# Reshaping a nanobody against a CENP-V/GFA domain protein

The target was a CENP-V/GFA domain-containing protein from Pseudomonadota bacteria.

Target sequence: MSRSGGCLCGKVRYEAKADPMMTGVCHCKNCQKQAGSAFSTLAAFQKADLSFSGEMSLYEDSDTDTGNTVKRFFCGTCGSPLYSQVPAQPDMAYLKTGTLDDTEGFVAMFHCWSSTKQDWVELNPDVPAFEQNPPG

Starting nanobody: QLQLVESGGGLVQPGGSLRLSCEASGFTSKYDVYYWYRQAPGKQRELVAFITNGGWKAYADSVKGRFTISRDNAKNTVYLQMNSLRPEDTAIYYCAKFEADRYLQKLYWGKGTPVTVSS

The predicted pose of the binder on its target:
């Protein structure tokens, strides 16, 4: 995986100065809708390790299964989702790995919200799957 | 060729503490995750906690606030500090290590260390 990426139209770019702390997959319905996909692939970074250029739009997703508001940052021009921020971890950013310049070598260290996973999606049984968020 | 050896299990009274250790020997890859699993008699094996190579941690709801996972990379060792133990924590505790490179993912298991919480 690269340390750089951006939105589809190129107006938003980012670079990470460190490797991600975690890479994983979320199957919750809000992630499915926001990604327009069966799931969302994520990499966790310290927010201070990420540099962004270009303006992002924010959607405050307050109708979550946990009741917590999730801040979802995206490109307002092309719609590409870029990262999410959760209130329990204000110094962390959960980057959407589909926006990386090179996505080869993605590894799912765990799955969350397997209770809402689309049935056709097969998971590696050696990788832990949580019915909801991993407690932290 | 990776081997995992657990230790630190035993018999303890409710409210007591134990510290489990798991030492890995052999080759390790760039991406690793240590897990602690447990299996009570007649039950399915369940995940207790994990810690990534980047230090990201997660716990099962049943142990959150009582158990702490940590790792010492210099010793190739993962720990599980178990405080405020309850009879329902009685199980065989297994260390597992998930190692992945770009195209190969493999889970390795220890033999387990028994923990009994009883008055």

The site was largely hydrophobic. It took in the target's strand residues M21 to T23, a loop carrying V107, M109 and F110, and a proline-rich stretch from D126 to the C-terminus. In the starting nanobody, Y35 of CDR1 and T52 of CDR2 hydrogen-bonded to the target backbone, while F50 and W56 of CDR2 and F98 of CDR3 rested against nonpolar side chains.

The structures and effects on binding described here came from a prediction model, so they are plausible guesses rather than measurements. Residues are numbered sequentially along each chain, not by an antibody scheme. Each round began from the working design, meaning the best one so far.

## Round 1: W56F

Swapping W56 in CDR2 for phenylalanine left predicted binding about unchanged. The tryptophan had touched target M21, M22, F110 and P134, whereas the smaller ring reached only M22 and F110. The extra reach apparently counted for little in this setting. The starting sequence remained the working design.

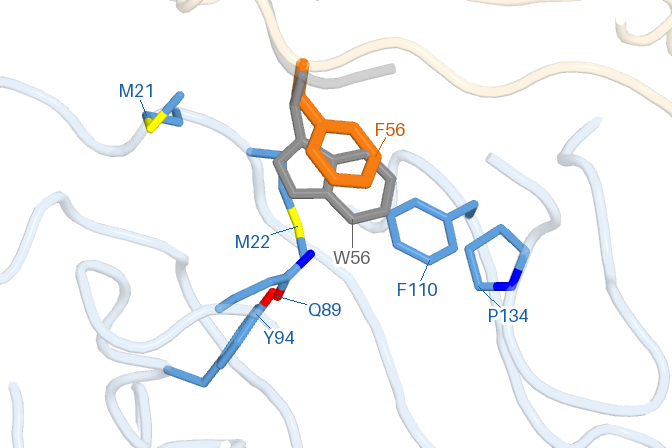
W56F, with the old side chain in gray, the new one in orange, and target residues including M21, M22, F110 and P134 in blue. Here and below, any dashes link polar atoms that lie close in one sampled model; only those that persist from model to model count as bonds in the text.

## Round 2: A58S

A58S, also in CDR2, was predicted to be neutral. Alanine had only grazed target P134 and P135, and serine added a hydrogen bond to the P135 backbone. Such a bond may do little more than replace one made with water. The change was not kept.

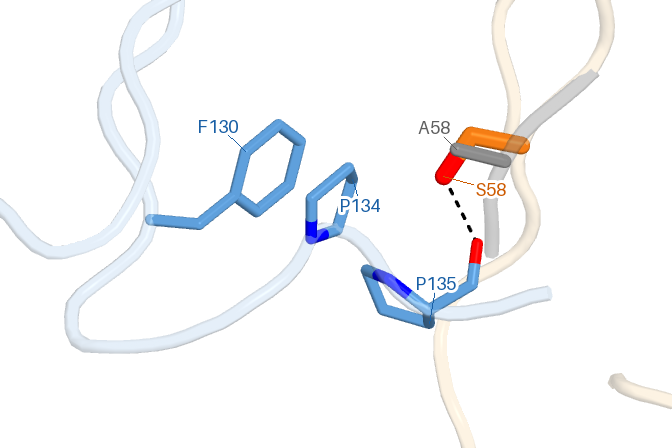
A58S beside target F130, P134 and P135.

## Round 3: V33L and T52I

Combining V33L in CDR1 with T52I in CDR2 reduced predicted binding. Leucine contacted target M109, as valine had. Isoleucine lay against target M22, giving up threonine's contact with M109 and its hydrogen bond to the M21 backbone. The missing hydroxyl is a plausible cause, although neither change was tested alone. Both were dropped.

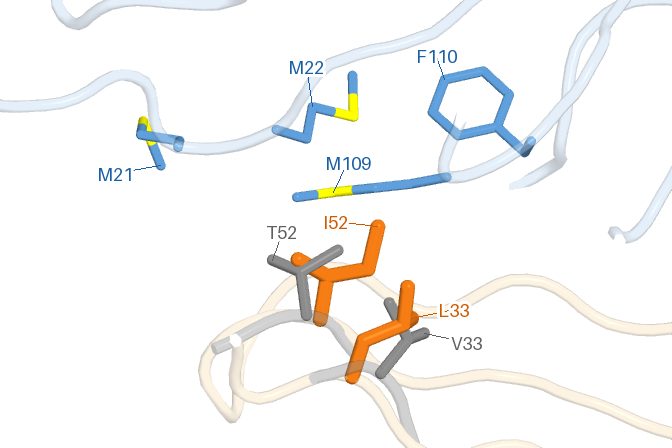
T52I and V33L near target M21, M22, M109 and F110.

## Round 4: F50Q and T52Y

With F50Q and T52Y in CDR2, predicted binding was weaker. F50 had nestled against target F110 and F130, while glutamine only brushed F130 and P134. Tyrosine reached target M22, M109 and F110 but lacked threonine's bond to M21, and binder Y35 lost its bond to the target's M109 backbone. The added ring seemingly could not repay those losses, and the pair was set aside.

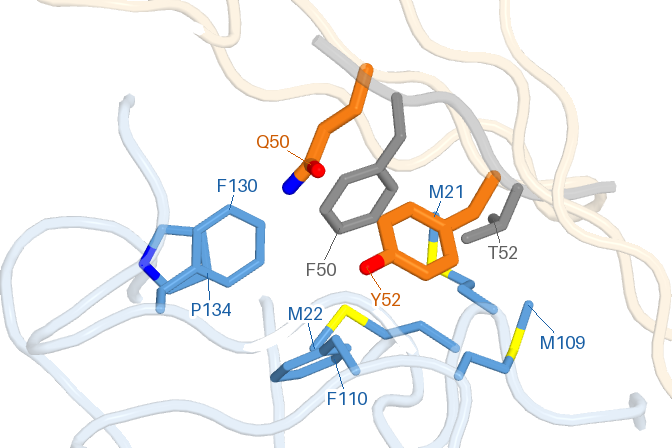
T52Y and F50Q among target M21, M22, M109, F110 and F130.

## Round 5: A58S and L107I

Pairing A58S with L107I in CDR3 made no appreciable difference to predicted binding. Serine again bonded to the backbone of target P135. Isoleucine, however, made less contact with target D126 than leucine had, and binder Y35 lost its hydrogen bond. Gains and losses may have been small or may have cancelled, and the working design stayed as it was.

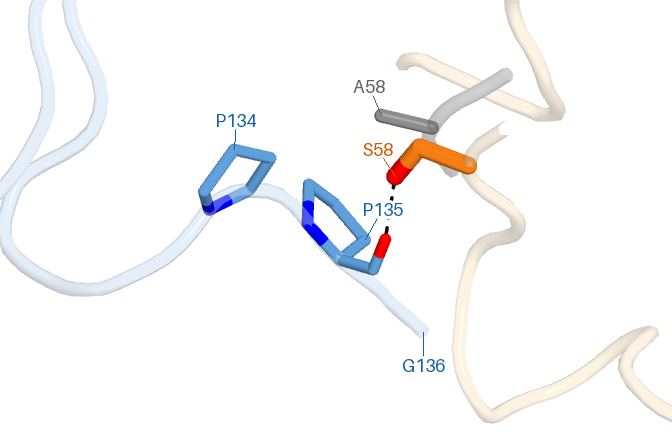
A58S next to target P134, P135 and G136.

## Round 6: A58T and F98W

A58T in CDR2 together with F98W in CDR3 improved predicted binding. Threonine settled against target F130, which alanine had not reached. Tryptophan kept phenylalanine's contact with target V127 and extended to V107, so its larger ring system spanned two hydrophobic loop residues.

Other contacts shifted too. Target D126 gained a backbone hydrogen bond from binder Y37 and a salt bridge with binder R45, both in the framework, while binder T52, W56 and A100 each lost a nonpolar contact. This round alone could not divide the credit between the two changes. Both entered the working design.

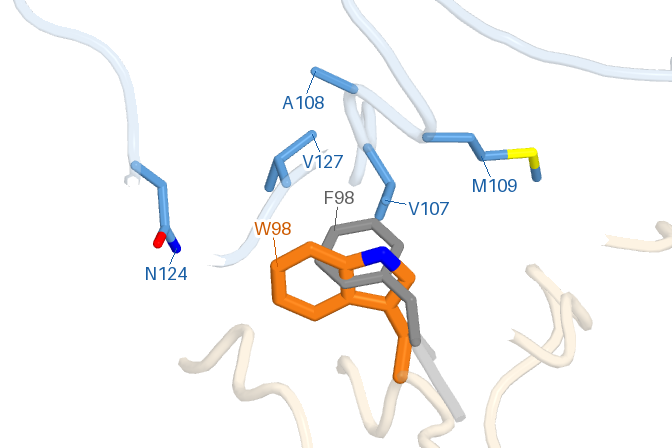
F98W near target V107, M109 and V127, with the old binder superimposed on the new pose.

## Round 7: W56F and W98F

Making W56F alongside the reversal W98F was predicted to be deleterious. By now binder W56 lay against target M21, M22, A44 and Y94, and phenylalanine there met only M22 and F110. At position 98, the smaller ring held target V107 but let go of V127. Since W56F had been neutral earlier, the loss of W98 is the likelier cause, though the surroundings of W56 had changed in the meantime. Both tryptophans stayed.

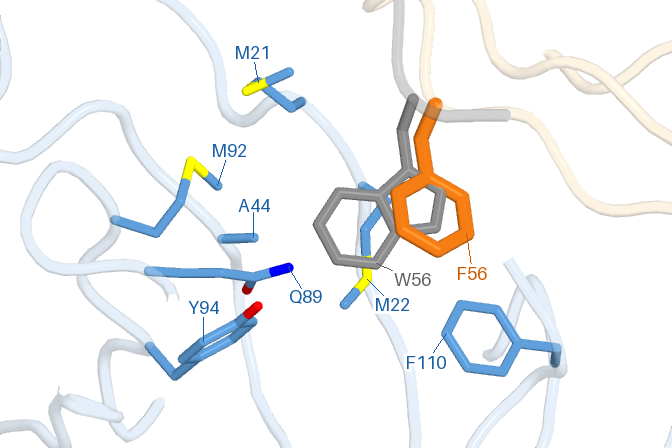
W56F among target M21, M22, A44, Y94 and F110.

## Round 8: K30R

Predicted binding was essentially unchanged by K30R in CDR1. Both side chains formed a salt bridge with target D19, and both sat near the like charge of target R3. Arginine added a hydrogen bond to the backbone of target M1, but a bond to a probably mobile chain end may be worth little. Lysine was retained.

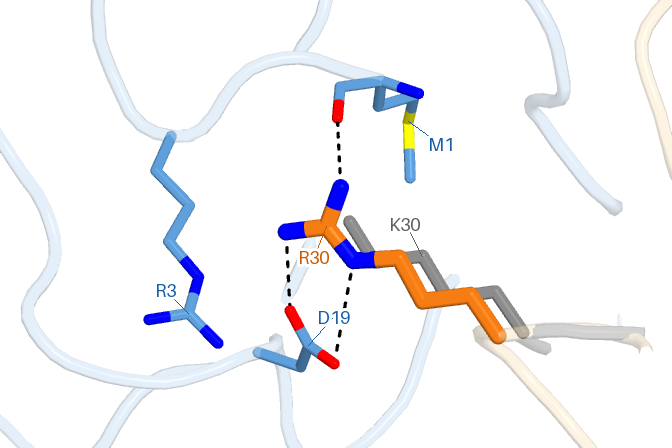
K30R with target M1, R3 and D19.

## Round 9: G54W and Y59V

The CDR2 changes G54W and Y59V sharply reduced predicted binding. Tryptophan pressed against target M21, which glycine had hardly met, and position 59 only skimmed target P135 before and after. Binder W56 lost target A44, and binder T58 moved from target F130 to P135. These modest shifts do not explain so large a drop. The loop may depend on glycine's flexibility or on support from the tyrosine, and neither change was kept.

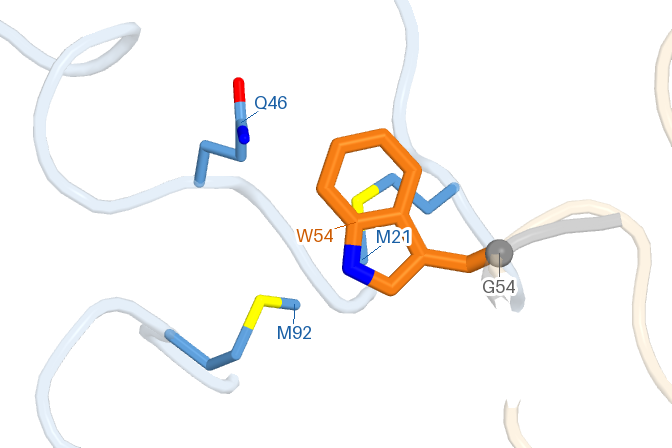
G54W near target M21, Q46 and M92, with the old binder overlaid on the new pose.

## Round 10: F50L and T58M

F50L with T58M, both in CDR2, was expected to hurt binding. Leucine lost the ring's contact with target F110 and scarcely reached F130. Methionine spread over target F110, F130, P134 and P135, where threonine had met only F130, but the framework's hydrogen bond and salt bridge to target D126 disappeared. A flexible chain nearby was perhaps a poor substitute for a rigid ring at position 50. The pair was discarded.

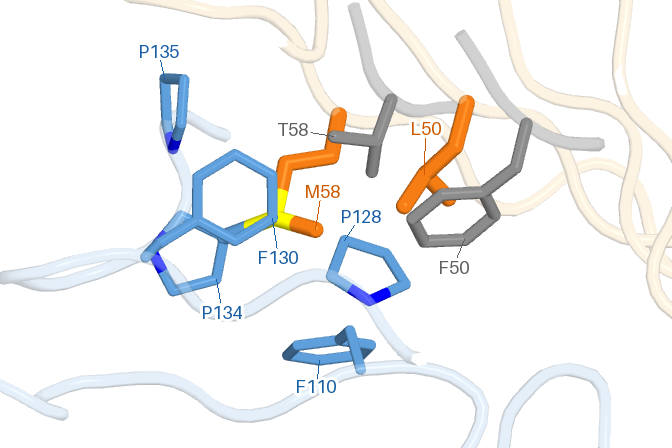
T58M and F50L beside target F110, P128, F130, P134 and P135.

## Round 11: Y31L and F50Y

Y31L in CDR1 plus F50Y in CDR2 made predicted binding much weaker. In the working design, Y31 touched target M1, G105 and V107 and bonded to the M1 backbone, while F50 met target F110 and F130. The variant could not be placed reliably on the target, so its contacts are unknown. Removing a broad ring at 31 or burying a hydroxyl at 50 could each have been costly, and both changes were dropped.

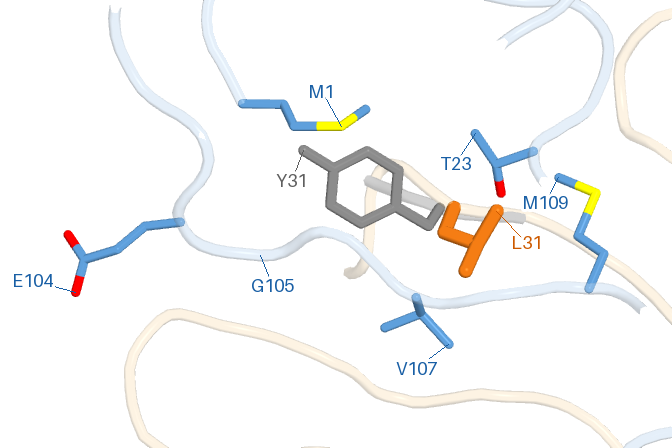
Y31L near target M1, T23, G105 and V107.

## Round 12: F50D and G54D

Two aspartates in CDR2, F50D and G54D, were predicted to be strongly deleterious. They replaced the ring facing target F110 and F130 and the glycine close to target M21. No trustworthy arrangement of the complex emerged. Charged groups are costly to strip of water, and these nonpolar neighbors would presumably offer nothing in return. The working design was left alone.

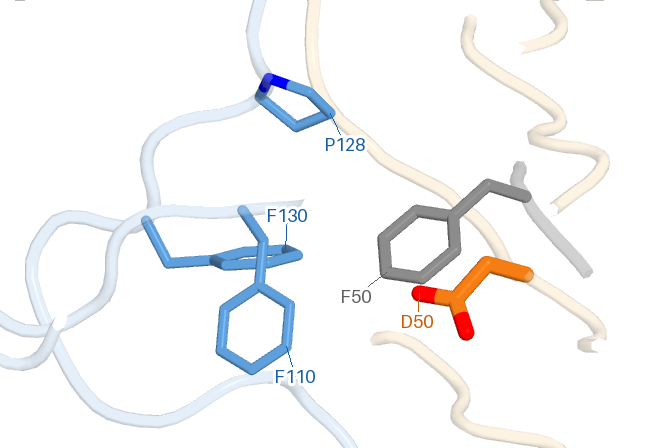
F50D with target F110, P128 and F130.

## Round 13: Y35D

On its own, Y35D in CDR1 greatly reduced predicted binding. Tyrosine had done two jobs, laying its ring against target M109 and P128 and hydrogen-bonding to the M109 backbone. The short, charged aspartate managed only a glancing contact with P128. Binder W98 also lost target V107, and binder R45 and W109 lost target D126, suggesting that Y35 helped seat the surrounding interface. Tyrosine stayed.

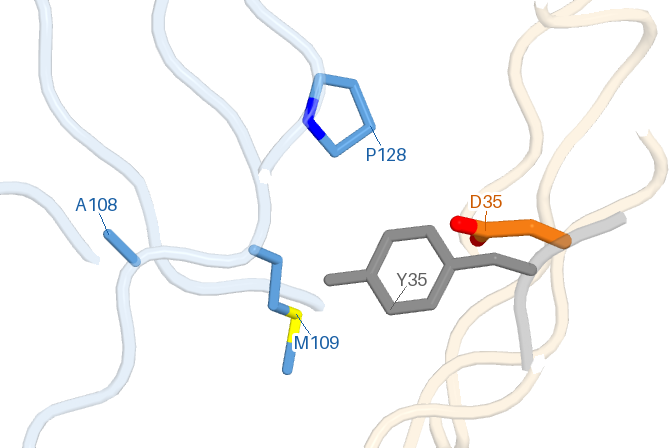
Y35D beside target A108, M109 and P128.

## Round 14: T58S

Trimming T58 in CDR2 to serine weakened predicted binding. The contact with target F130 gave way to a hydrogen bond with the P135 backbone, and binder W56 shifted from target A44 and Y94 to F110 and P134. The two residues differ by one methyl group, and serine had earlier done no better than alanine, so threonine's branched shape probably mattered more than a hydroxyl alone. T58 was retained.

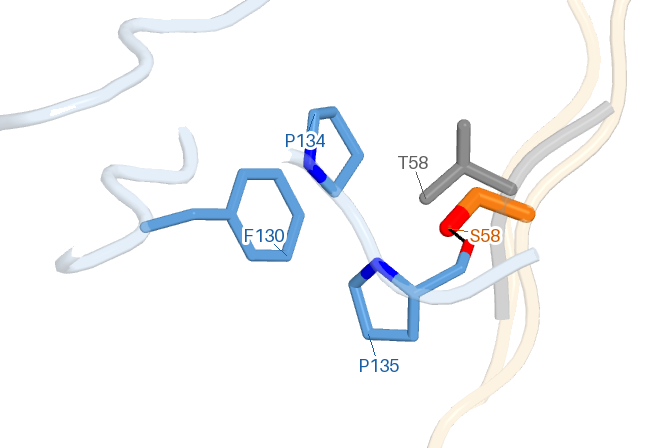
T58S near target F130, P134 and P135.

## Round 15: V33Y

V33Y in CDR1 was predicted to be beneficial. Valine had contacted only target M109. Tyrosine added target M22, T23 and V107, and hydrogen-bonded to both the side chain and backbone of T23. Its ring appeared to fill the space between strand and loop while delivering a hydroxyl to a polar partner. Elsewhere, binder K30 gained a salt bridge with target D102, while binder W56 lost target A44 and Y94. V33Y joined the working design.

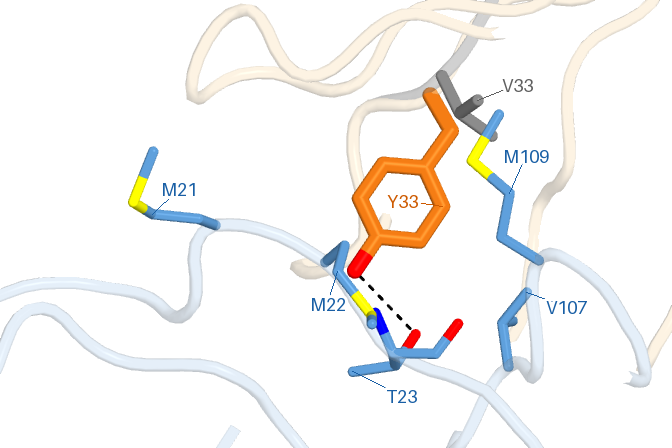
V33Y among target M21, M22, T23, V107 and M109.

## Round 16: K57I

With K57I in CDR2, predicted binding was stronger. Neither lysine nor isoleucine made a consistent contact with the target, and binder Y33 even lost its bond to the backbone of target T23, so the contacts do not account for the gain. A beta-branched residue might steady the backbone between binder W56 and T58, but that is conjecture. The change was kept.

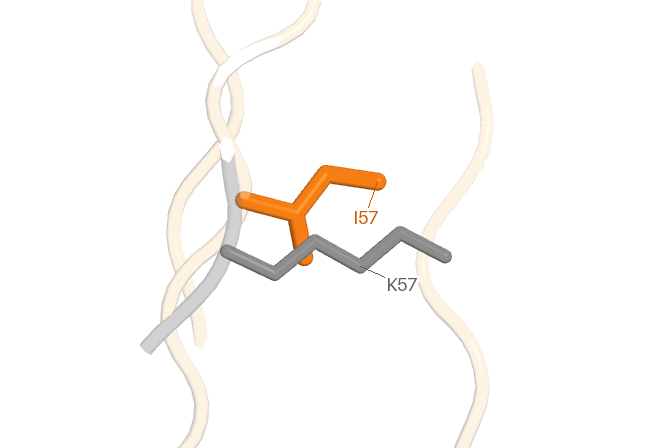
K57I, with no target residue near enough to be shown.

## The resulting design

The best design carried V33Y, K57I, A58T and F98W. Its predicted binding was far stronger than that of the starting nanobody, and its interface was modelled with confidence.

Final nanobody: QLQLVESGGGLVQPGGSLRLSCEASGFTSKYDYYYWYRQAPGKQRELVAFITNGGWITYADSVKGRFTISRDNAKNTVYLQMNSLRPEDTAIYYCAKWEADRYLQKLYWGKGTPVTVSS

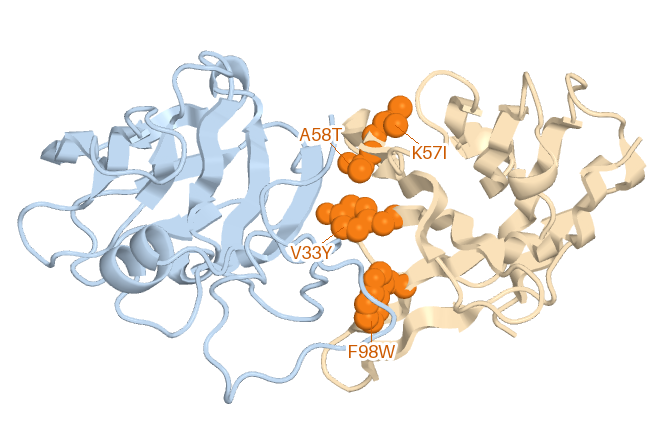
The whole final complex, with the target in pale blue, the binder in pale orange, and side chains that differ from the start as orange spheres.

## What this target wants from a binder

The predictions favored aromatic side chains across the hydrophobic middle of the site. The clearest cases were tyrosines at binder positions 33 and 35, which both covered target M109 and hydrogen-bonded to target T23 and the M109 backbone, respectively. Tryptophan at 98 spanned target V107 and V127, and phenylalanine at 50 met target M109, F110 and F130, though these two positions were only ever changed alongside others.

In CDR2, the predictions preferred threonine to serine at 58, near target F130 and P135, and isoleucine to lysine at 57, despite its lack of steady contact. Binder T52 bonded to the backbone of target M21, with W56 resting on M21 and M22. Around the rim, binder K30 and R102 formed salt bridges with target D102 and E104, and binder Y37 bonded to the backbone of target D126.

The predictions argued most directly against aspartate at binder position 35. They also disfavored every pair of changes that replaced binder F50, enlarged T52 or put a side chain on G54. Extra contacts were no guarantee of stronger predicted binding, particularly when an existing ring or backbone hydrogen bond was lost along the way.